Sequence edits in a nanobody designed against Aquifex aeolicus ThiD

The target was hydroxymethylpyrimidine/phosphomethylpyrimidine kinase (ThiD) from Aquifex aeolicus.

Target sequence: MIALSIAGFDNSGGAGTLADIRTFKHFGIYGVAVITALAVQNTQKVYEVFPIPPDVVKEELKAIFEDFPIKGVKIGMLANKEIAEVVYETLKSKKTNFIVLDPVFRSKSGRELLSEEGVEFLKSEFIKIVDLITPNVPEAEILCGEEIKSLEDVKNCAQKIYSLGAKSVLIKGGHLKGNYAIDILYDGKSFYEFKAPKIAGKTPRGTGCVYSSAILANYLRHKDLIKAIKTAKDFITEAIKNSKKLGKGYEIMDF

Starting nanobody, numbered sequentially along the chain: EVQLVESGGRLVRTGGSLRLSCAASGFTFSDYAMGWFRQAPGKEREVVAYIYRSGGSTWHADFVKGRFTISRDNAKNTVYLQMNSLKPEDTAVYYCAADYSGYLFDYWGQGTQVTVSS

Predicted structure:
Amino acid sequence: MIALSIAGFDNSGGAGTLADIRTFKHFGIYGVAVITALAVQNTQKVYEVFPIPPDVVKEELKAIFEDFPIKGVKIGMLANKEIAEVVYETLKSKKTNFIVLDPVFRSKSGRELLSEEGVEFLKSEFIKIVDLITPNVPEAEILCGEEIKSLEDVKNCAQKIYSLGAKSVLIKGGHLKGNYAIDILYDGKSFYEFKAPKIAGKTPRGTGCVYSSAILANYLRHKDLIKAIKTAKDFITEAIKNSKKLGKGYEIMDF
Amino acid sequence: EVQLVESGGRLVRTGGSLRLSCAASGFTFSDYAMGWFRQAPGKEREVVAYIYRSGGSTWHADFVKGRFTISRDNAKNTVYLQMNSLKPEDTAVYYCAADYSGYLFDYWGQGTQVTVSS
Repeated sequence: MIALSIAGFDNSGGAGTLADIRTFKHFGIYGVAVITALAVQNTQKVYEVFPIPPDVVKEELKAIFEDFPIKGVKIGMLANKEIAEVVYETLKSKKTNFIVLDPVFRSKSGRELLSEEGVEFLKSEFIKIVDLITPNVPEAEILCGEEIKSLEDVKNCAQKIYSLGAKSVLIKGGHLKGNYAIDILYDGKSFYEFKAPKIAGKTPRGTGCVYSSAILANYLRHKDLIKAIKTAKDFITEAIKNSKKLGKGYEIMDF
Repeated sequence: EVQLVESGGRLVRTGGSLRLSCAASGFTFSDYAMGWFRQAPGKEREVVAYIYRSGGSTWHADFVKGRFTISRDNAKNTVYLQMNSLKPEDTAVYYCAADYSGYLFDYWGQGTQVTVSS
């Protein structure tokens, strides 16, 4: 079973392709990668992000697909519209079992991780080939074009994102209830909740990357999306709890 | 550099009121849900209240229901906790925290001490 990570390279190892591959390996999935950008960073700061030239991304994709029987794809940071187009054109012509898109638009610090034109392309075209899109609340608002102020708003937004063409929509952290983080899945038919305790005192980077990669890995193993999300949510909760300060800044999930 | 700075904690008598403030800088405040936590001596940190990014929806723990109110002012990058009908049991260090993704609180303040005298 082979999975492909299409994402940026975080040289600190906390997020991006390194985190994706480590997550696939943890669940017994052989991981391969296509790098969309080089992020020069450490546990304290992102200094610069260098997008990979789109024709180089195309060559990376070609090299991987001509050699490996890719069963699933996890997509993270795309950097710009040109890279998003290359990835889209390649994937729509390939036979894969499952495509997970983590729609990374901005970093926590506000750094743009996909251009506005890239976001428009994602909403109008790219989303249509996606089996599962995993936005957090800010990303979901961008996708559905409405503010989320309640659980009802989360559900309405998930349905609107579904109508754009994604086969299923997982809005992460869309409903807060006490000490629990609650994610809402809409699969085109029903709504499902996934909850786990929020972990106080830990702030590791890469939680979205690890969560989406864990979902893909467990889906490929079990072919049951509900079970895959539940397993992945339990895994990410424990990984956050056990994260370590390996450098001078934010913690890293070491698994 | 990200900072969350709490203020307004002090000594008050039982039945009194306080308003806590938490000023945020170094990130896009309007993109984050905000929470207030408290930690009494010898106890674990516990959530008191949450407010969504847009400020429309709030949640309050049962032990403060009807007495405390969370609010935010996105123009001032500030979250507030209005604390009424204070009890000795409310004595704690109060922390604000910022939540982008819904999984964990990304940033924490250093806390402000509230002491309620009997």

All structures and binding changes were predicted computationally, and none was measured.

The first variant carried R53M/S57T in CDR2. The starting design had no reliable placement on the target, so the original contacts were unknown. Once the edits were introduced, the predicted interaction weakened. The variant could not be placed either, leaving the loss unexplained, and the starting design remained the parent, the best design so far.

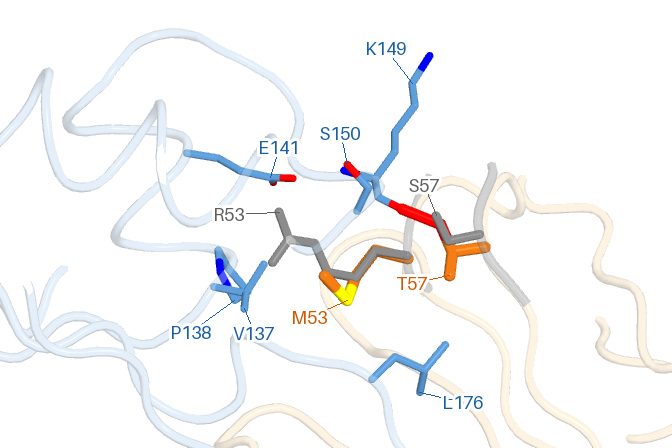
R53M/S57T is shown with target residues including E141, K149 and L176, with old side chains gray, new ones orange and target residues blue. Only one of the repeated predictions is pictured each time, with dashes for its possible hydrogen bonds; the text counts only contacts that most of the models share.

F27S/Y50L/A98R changed one residue in each CDR, again with no known contacts. Binding was expected to hold about level. The binding mode stayed uncertain, and the parent was kept.

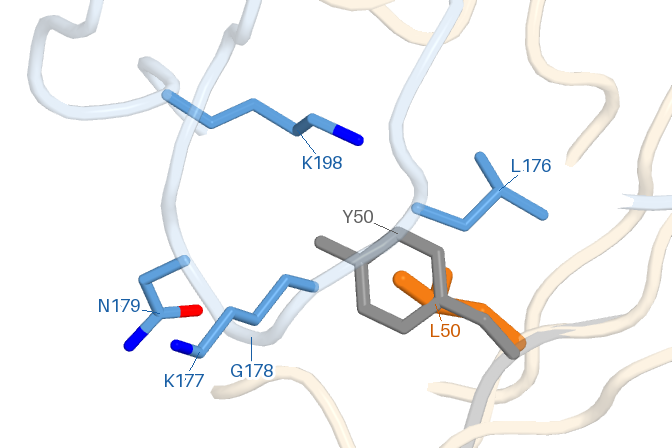
Y50L is shown with target L176, K177, G178, N179 and K198.

Y50E replaced the same CDR2 tyrosine with an acidic residue. Given this edit, the nanobody was predicted to bind much as before. It still lacked a dependable placement, and the edit was dropped.

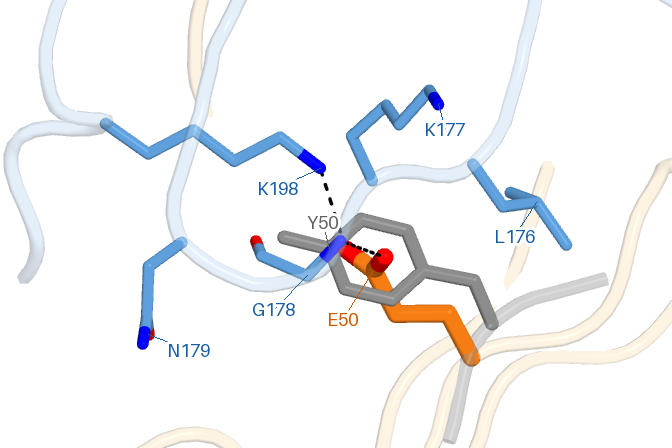
Y50E is shown with target L176, K177, G178, N179 and K198.

S30D/Y50A added a negative charge to CDR1 and cut that tyrosine back to alanine. The modelled grip on the target tightened, and this variant became the parent. An interface could now be resolved, in which A50 rested against target L176 while D30 made no lasting contact. A smaller nonpolar residue at position 50 may have accommodated this target loop, although the edits were not separated and leucine had brought no gain alongside F27S/A98R.

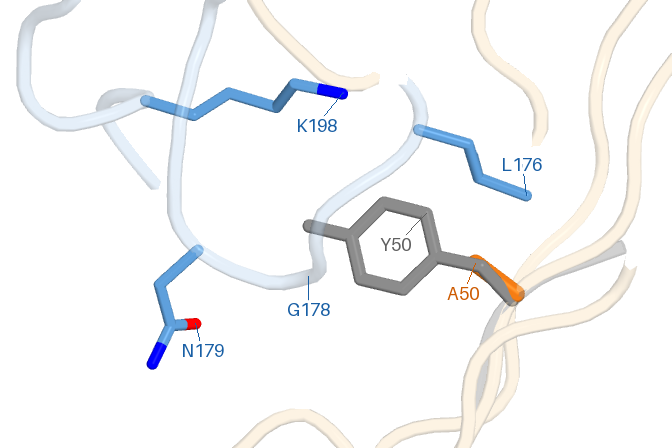
Y50A is shown with target L176, G178, N179 and K198.

D30S/S57R reverted the noncontacting aspartate and replaced a CDR2 serine that hydrogen-bonded to the backbone of target K149. The pair worsened predicted binding and was discarded. S30 made no stable contact, while R57 lost the hydrogen bonds and only grazed target K149, S150 and L176. A long, positive side chain probably suited this close approach to a lysine-bearing loop poorly.

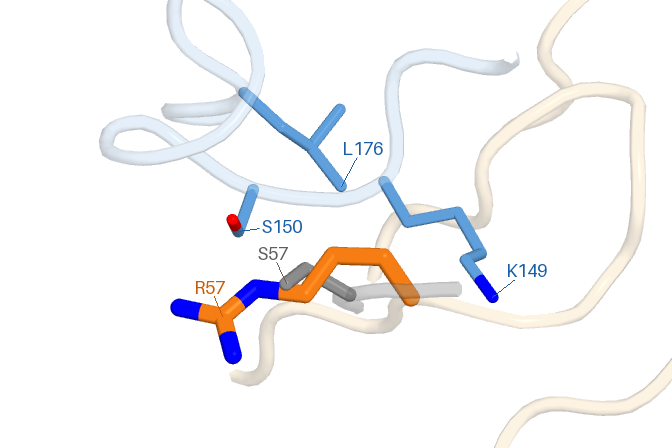
S57R is shown with target K149, S150 and L176.

Y52F/Y103F removed two hydroxyl groups. In CDR2, Y52 lay against target K149, S150 and L176 and hydrogen-bonded to the backbone of G174 and L176. In CDR3, Y103 contacted target K172, T207 and Y211. Versus the parent, the variant was predicted to be the weaker binder and was dropped. F52 kept its packing but lost both hydrogen bonds, whereas F103 additionally reached target I236 and I240. The missing hydroxyl at position 52 therefore seemed the likelier cause.

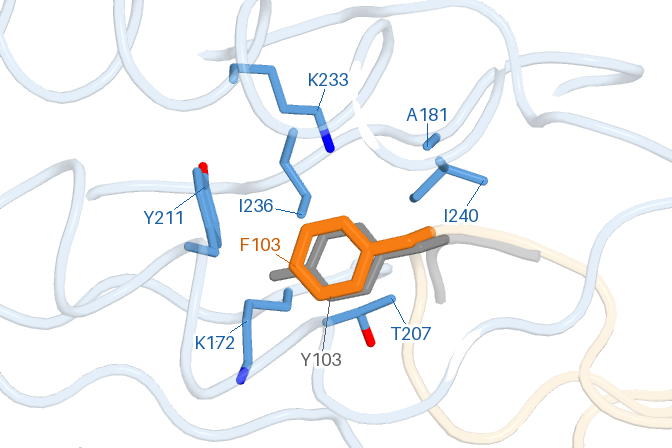
Y103F is shown with target residues including K172, T207, Y211, I236 and I240.

L104W/F105H/D106Q altered three consecutive CDR3 residues. L104 had packed against target T203, P204 and I240, F105 had leaned on target K198, and D106 had formed a salt bridge with target K108. With these edits, the predicted interaction weakened slightly, and the parent stayed. W104 made only glancing contacts, H105 moved onto target P204 and T207, and Q106 held target K108 through a hydrogen bond and packing. Tryptophan may have been too bulky for the leucine's site, but the lost charge pair and phenyl ring could also have mattered.

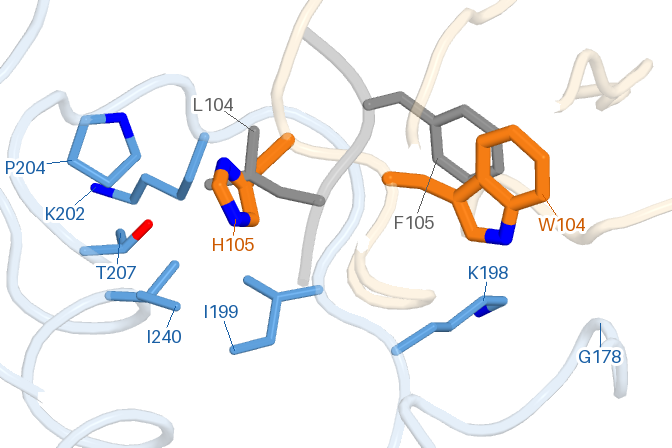
L104W/F105H is shown with target residues including K198, P204, T207 and I240.

L104F changed only the leucine lying against target T203, P204 and I240. Binding was expected to stay about the same, and the edit was not retained. F104 preserved those contacts and added target T207, suggesting that the site had room for a phenyl ring but gained little from it.

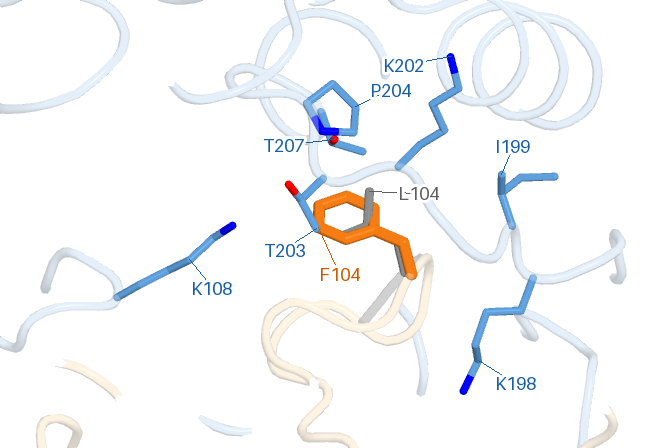
L104F is shown with target residues including T203, P204 and T207.

S57E/Y103F replaced the serine bonded to the backbone of target K149 and the tyrosine touching target K172, T207 and Y211. Given these edits, the nanobody was predicted to bind far better, and it became the parent. E57 kept the backbone pairing with target K149, packed against S150 and hydrogen-bonded to the backbone of L151. F103 again reached target I236 and I240, and binder D31 gained a salt bridge with target R106. A carboxylate suits a backbone amide and a phenyl ring suits helical isoleucines, so either edit or both could have contributed.

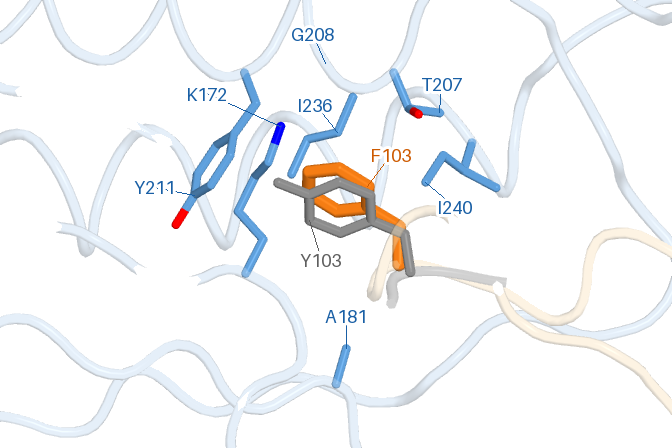
Y103F is shown with target residues including K172, G208, Y211, I236 and I240.

T28E/F103Y changed a CDR1 threonine that skimmed target G110 and restored the hydroxyl on the ring contacting target I236 and I240. The modelled grip loosened, so the parent was kept. E28 remained marginal. Y103 gained a hydrogen bond to target K172 and a backbone pairing with target I199, but lost both isoleucines. Nonpolar packing appeared more valuable here than the added bonds, though a cost from T28E could not be excluded.

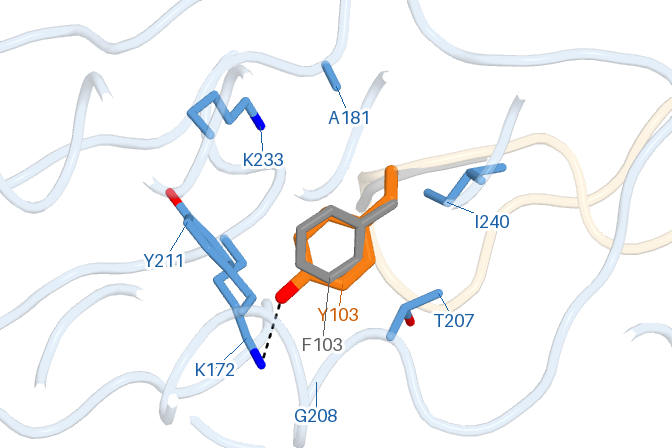
F103Y is shown with target residues including K172, T207, Y211 and I240.

F105Q exchanged the CDR3 ring resting on target K198 for a polar amide. This single edit worsened predicted binding and was discarded. Q105 only brushed target K198, K202 and T203. The ring had probably covered the lysine's hydrocarbon stem in a way glutamine could not.

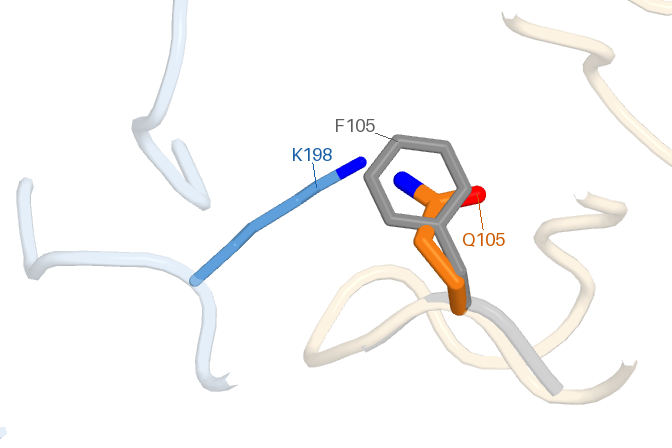
F105Q is shown with target K198.

D30S/S101Q/L104F combined the CDR1 reversion with two CDR3 edits. D30 had no stable partner, S101 lightly touched target N136, K172 and T207, and L104 sat against target T203, P204 and I240. The variant was predicted to bind about as well as the parent and was not adopted. Q101 hydrogen-bonded to target T207 and F104 packed against it, but binder A50 lost target L176 and binder Y100 lost target N136. These changes may have offset each other.

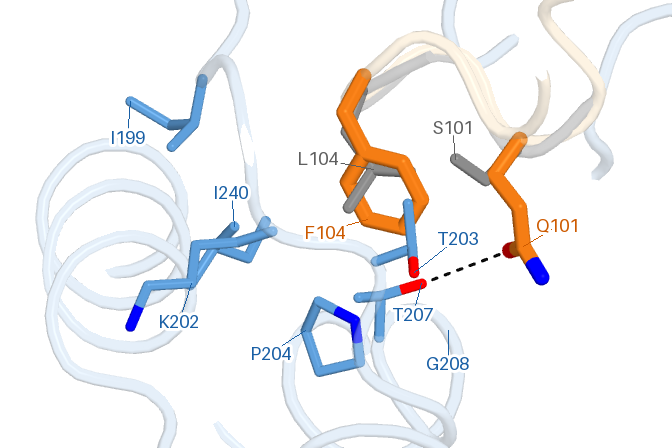
S101Q/L104F is shown with target residues including T203, P204, T207 and I240.

A50L/S101Q/L104F joined the same CDR3 edits to an enlargement of the alanine touching target L176. Once they were introduced, the predicted interaction strengthened, and the variant became the parent. L50 contacted target L176 and K177, and binder A33 also met L176. F104 again added target T207, while Q101 made only faint contacts. Comparison with the preceding variant pointed to fuller nonpolar packing by L50, although the two also differed at position 30.

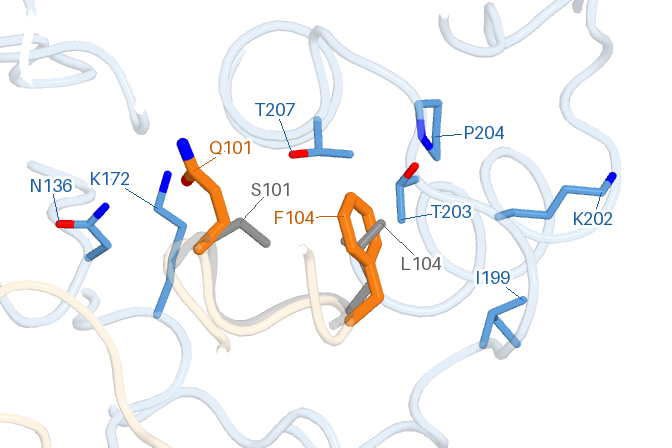
S101Q/L104F is shown with target residues including N136, K172, P204 and T207.

D30S/Y107H replaced the noncontacting aspartate and a CDR3 tyrosine that grazed target K108. Binding was expected to hold, and the parent was retained. Neither new residue made a persistent contact, consistent with both lying outside the core interface.

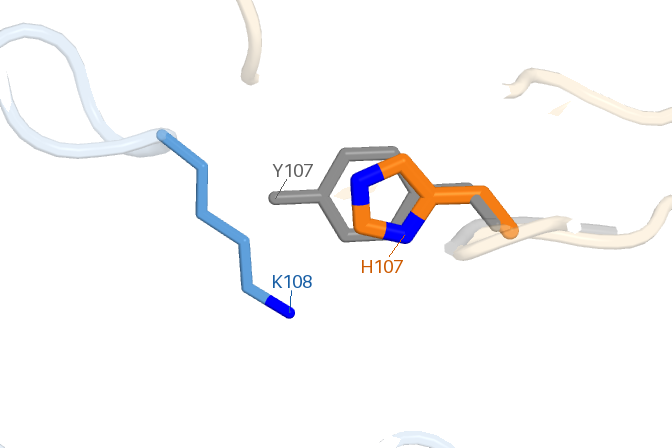
Y107H is shown with target K108.

The best design overall carried S30D/Y50L/S57E/S101Q/Y103F/L104F. It had a confidently modelled interface and was predicted to bind far better than the starting nanobody.

Final sequence: EVQLVESGGRLVRTGGSLRLSCAASGFTFDDYAMGWFRQAPGKEREVVALIYRSGGETWHADFVKGRFTISRDNAKNTVYLQMNSLKPEDTAVYYCAADYQGFFFDYWGQGTQVTVSS

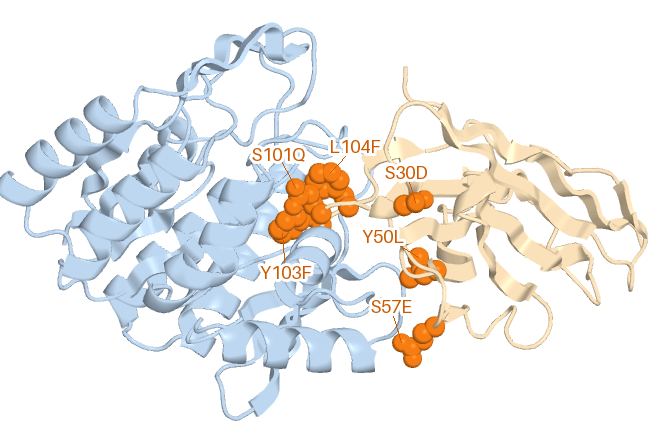
The final complex is shown with the target pale blue, the binder pale orange and the side chains that differ from the start as orange spheres.

Overall, the predictions favored an interface carried by CDR2 and CDR3. In CDR2, they preferred an aliphatic residue at position 50, with leucine covering target L176 and K177, together with tyrosine at 52 and glutamate at 57 to hydrogen-bond to the target backbone. In CDR3, they preferred phenylalanine at 103 against target Y211, I236 and I240, leucine or phenylalanine at 104 against target P204, and phenylalanine at 105 against target K198. Binder D31, R53, D99 and D106 added modelled salt bridges to target R106, E141, K198 and K108, respectively, though none was tested alone.

The clearest edit to avoid was glutamine at 105. From combined edits, and so with less certainty, the predictions also disfavored removing the hydroxyl at 52, restoring it at 103, and placing arginine at 57 or tryptophan at 104.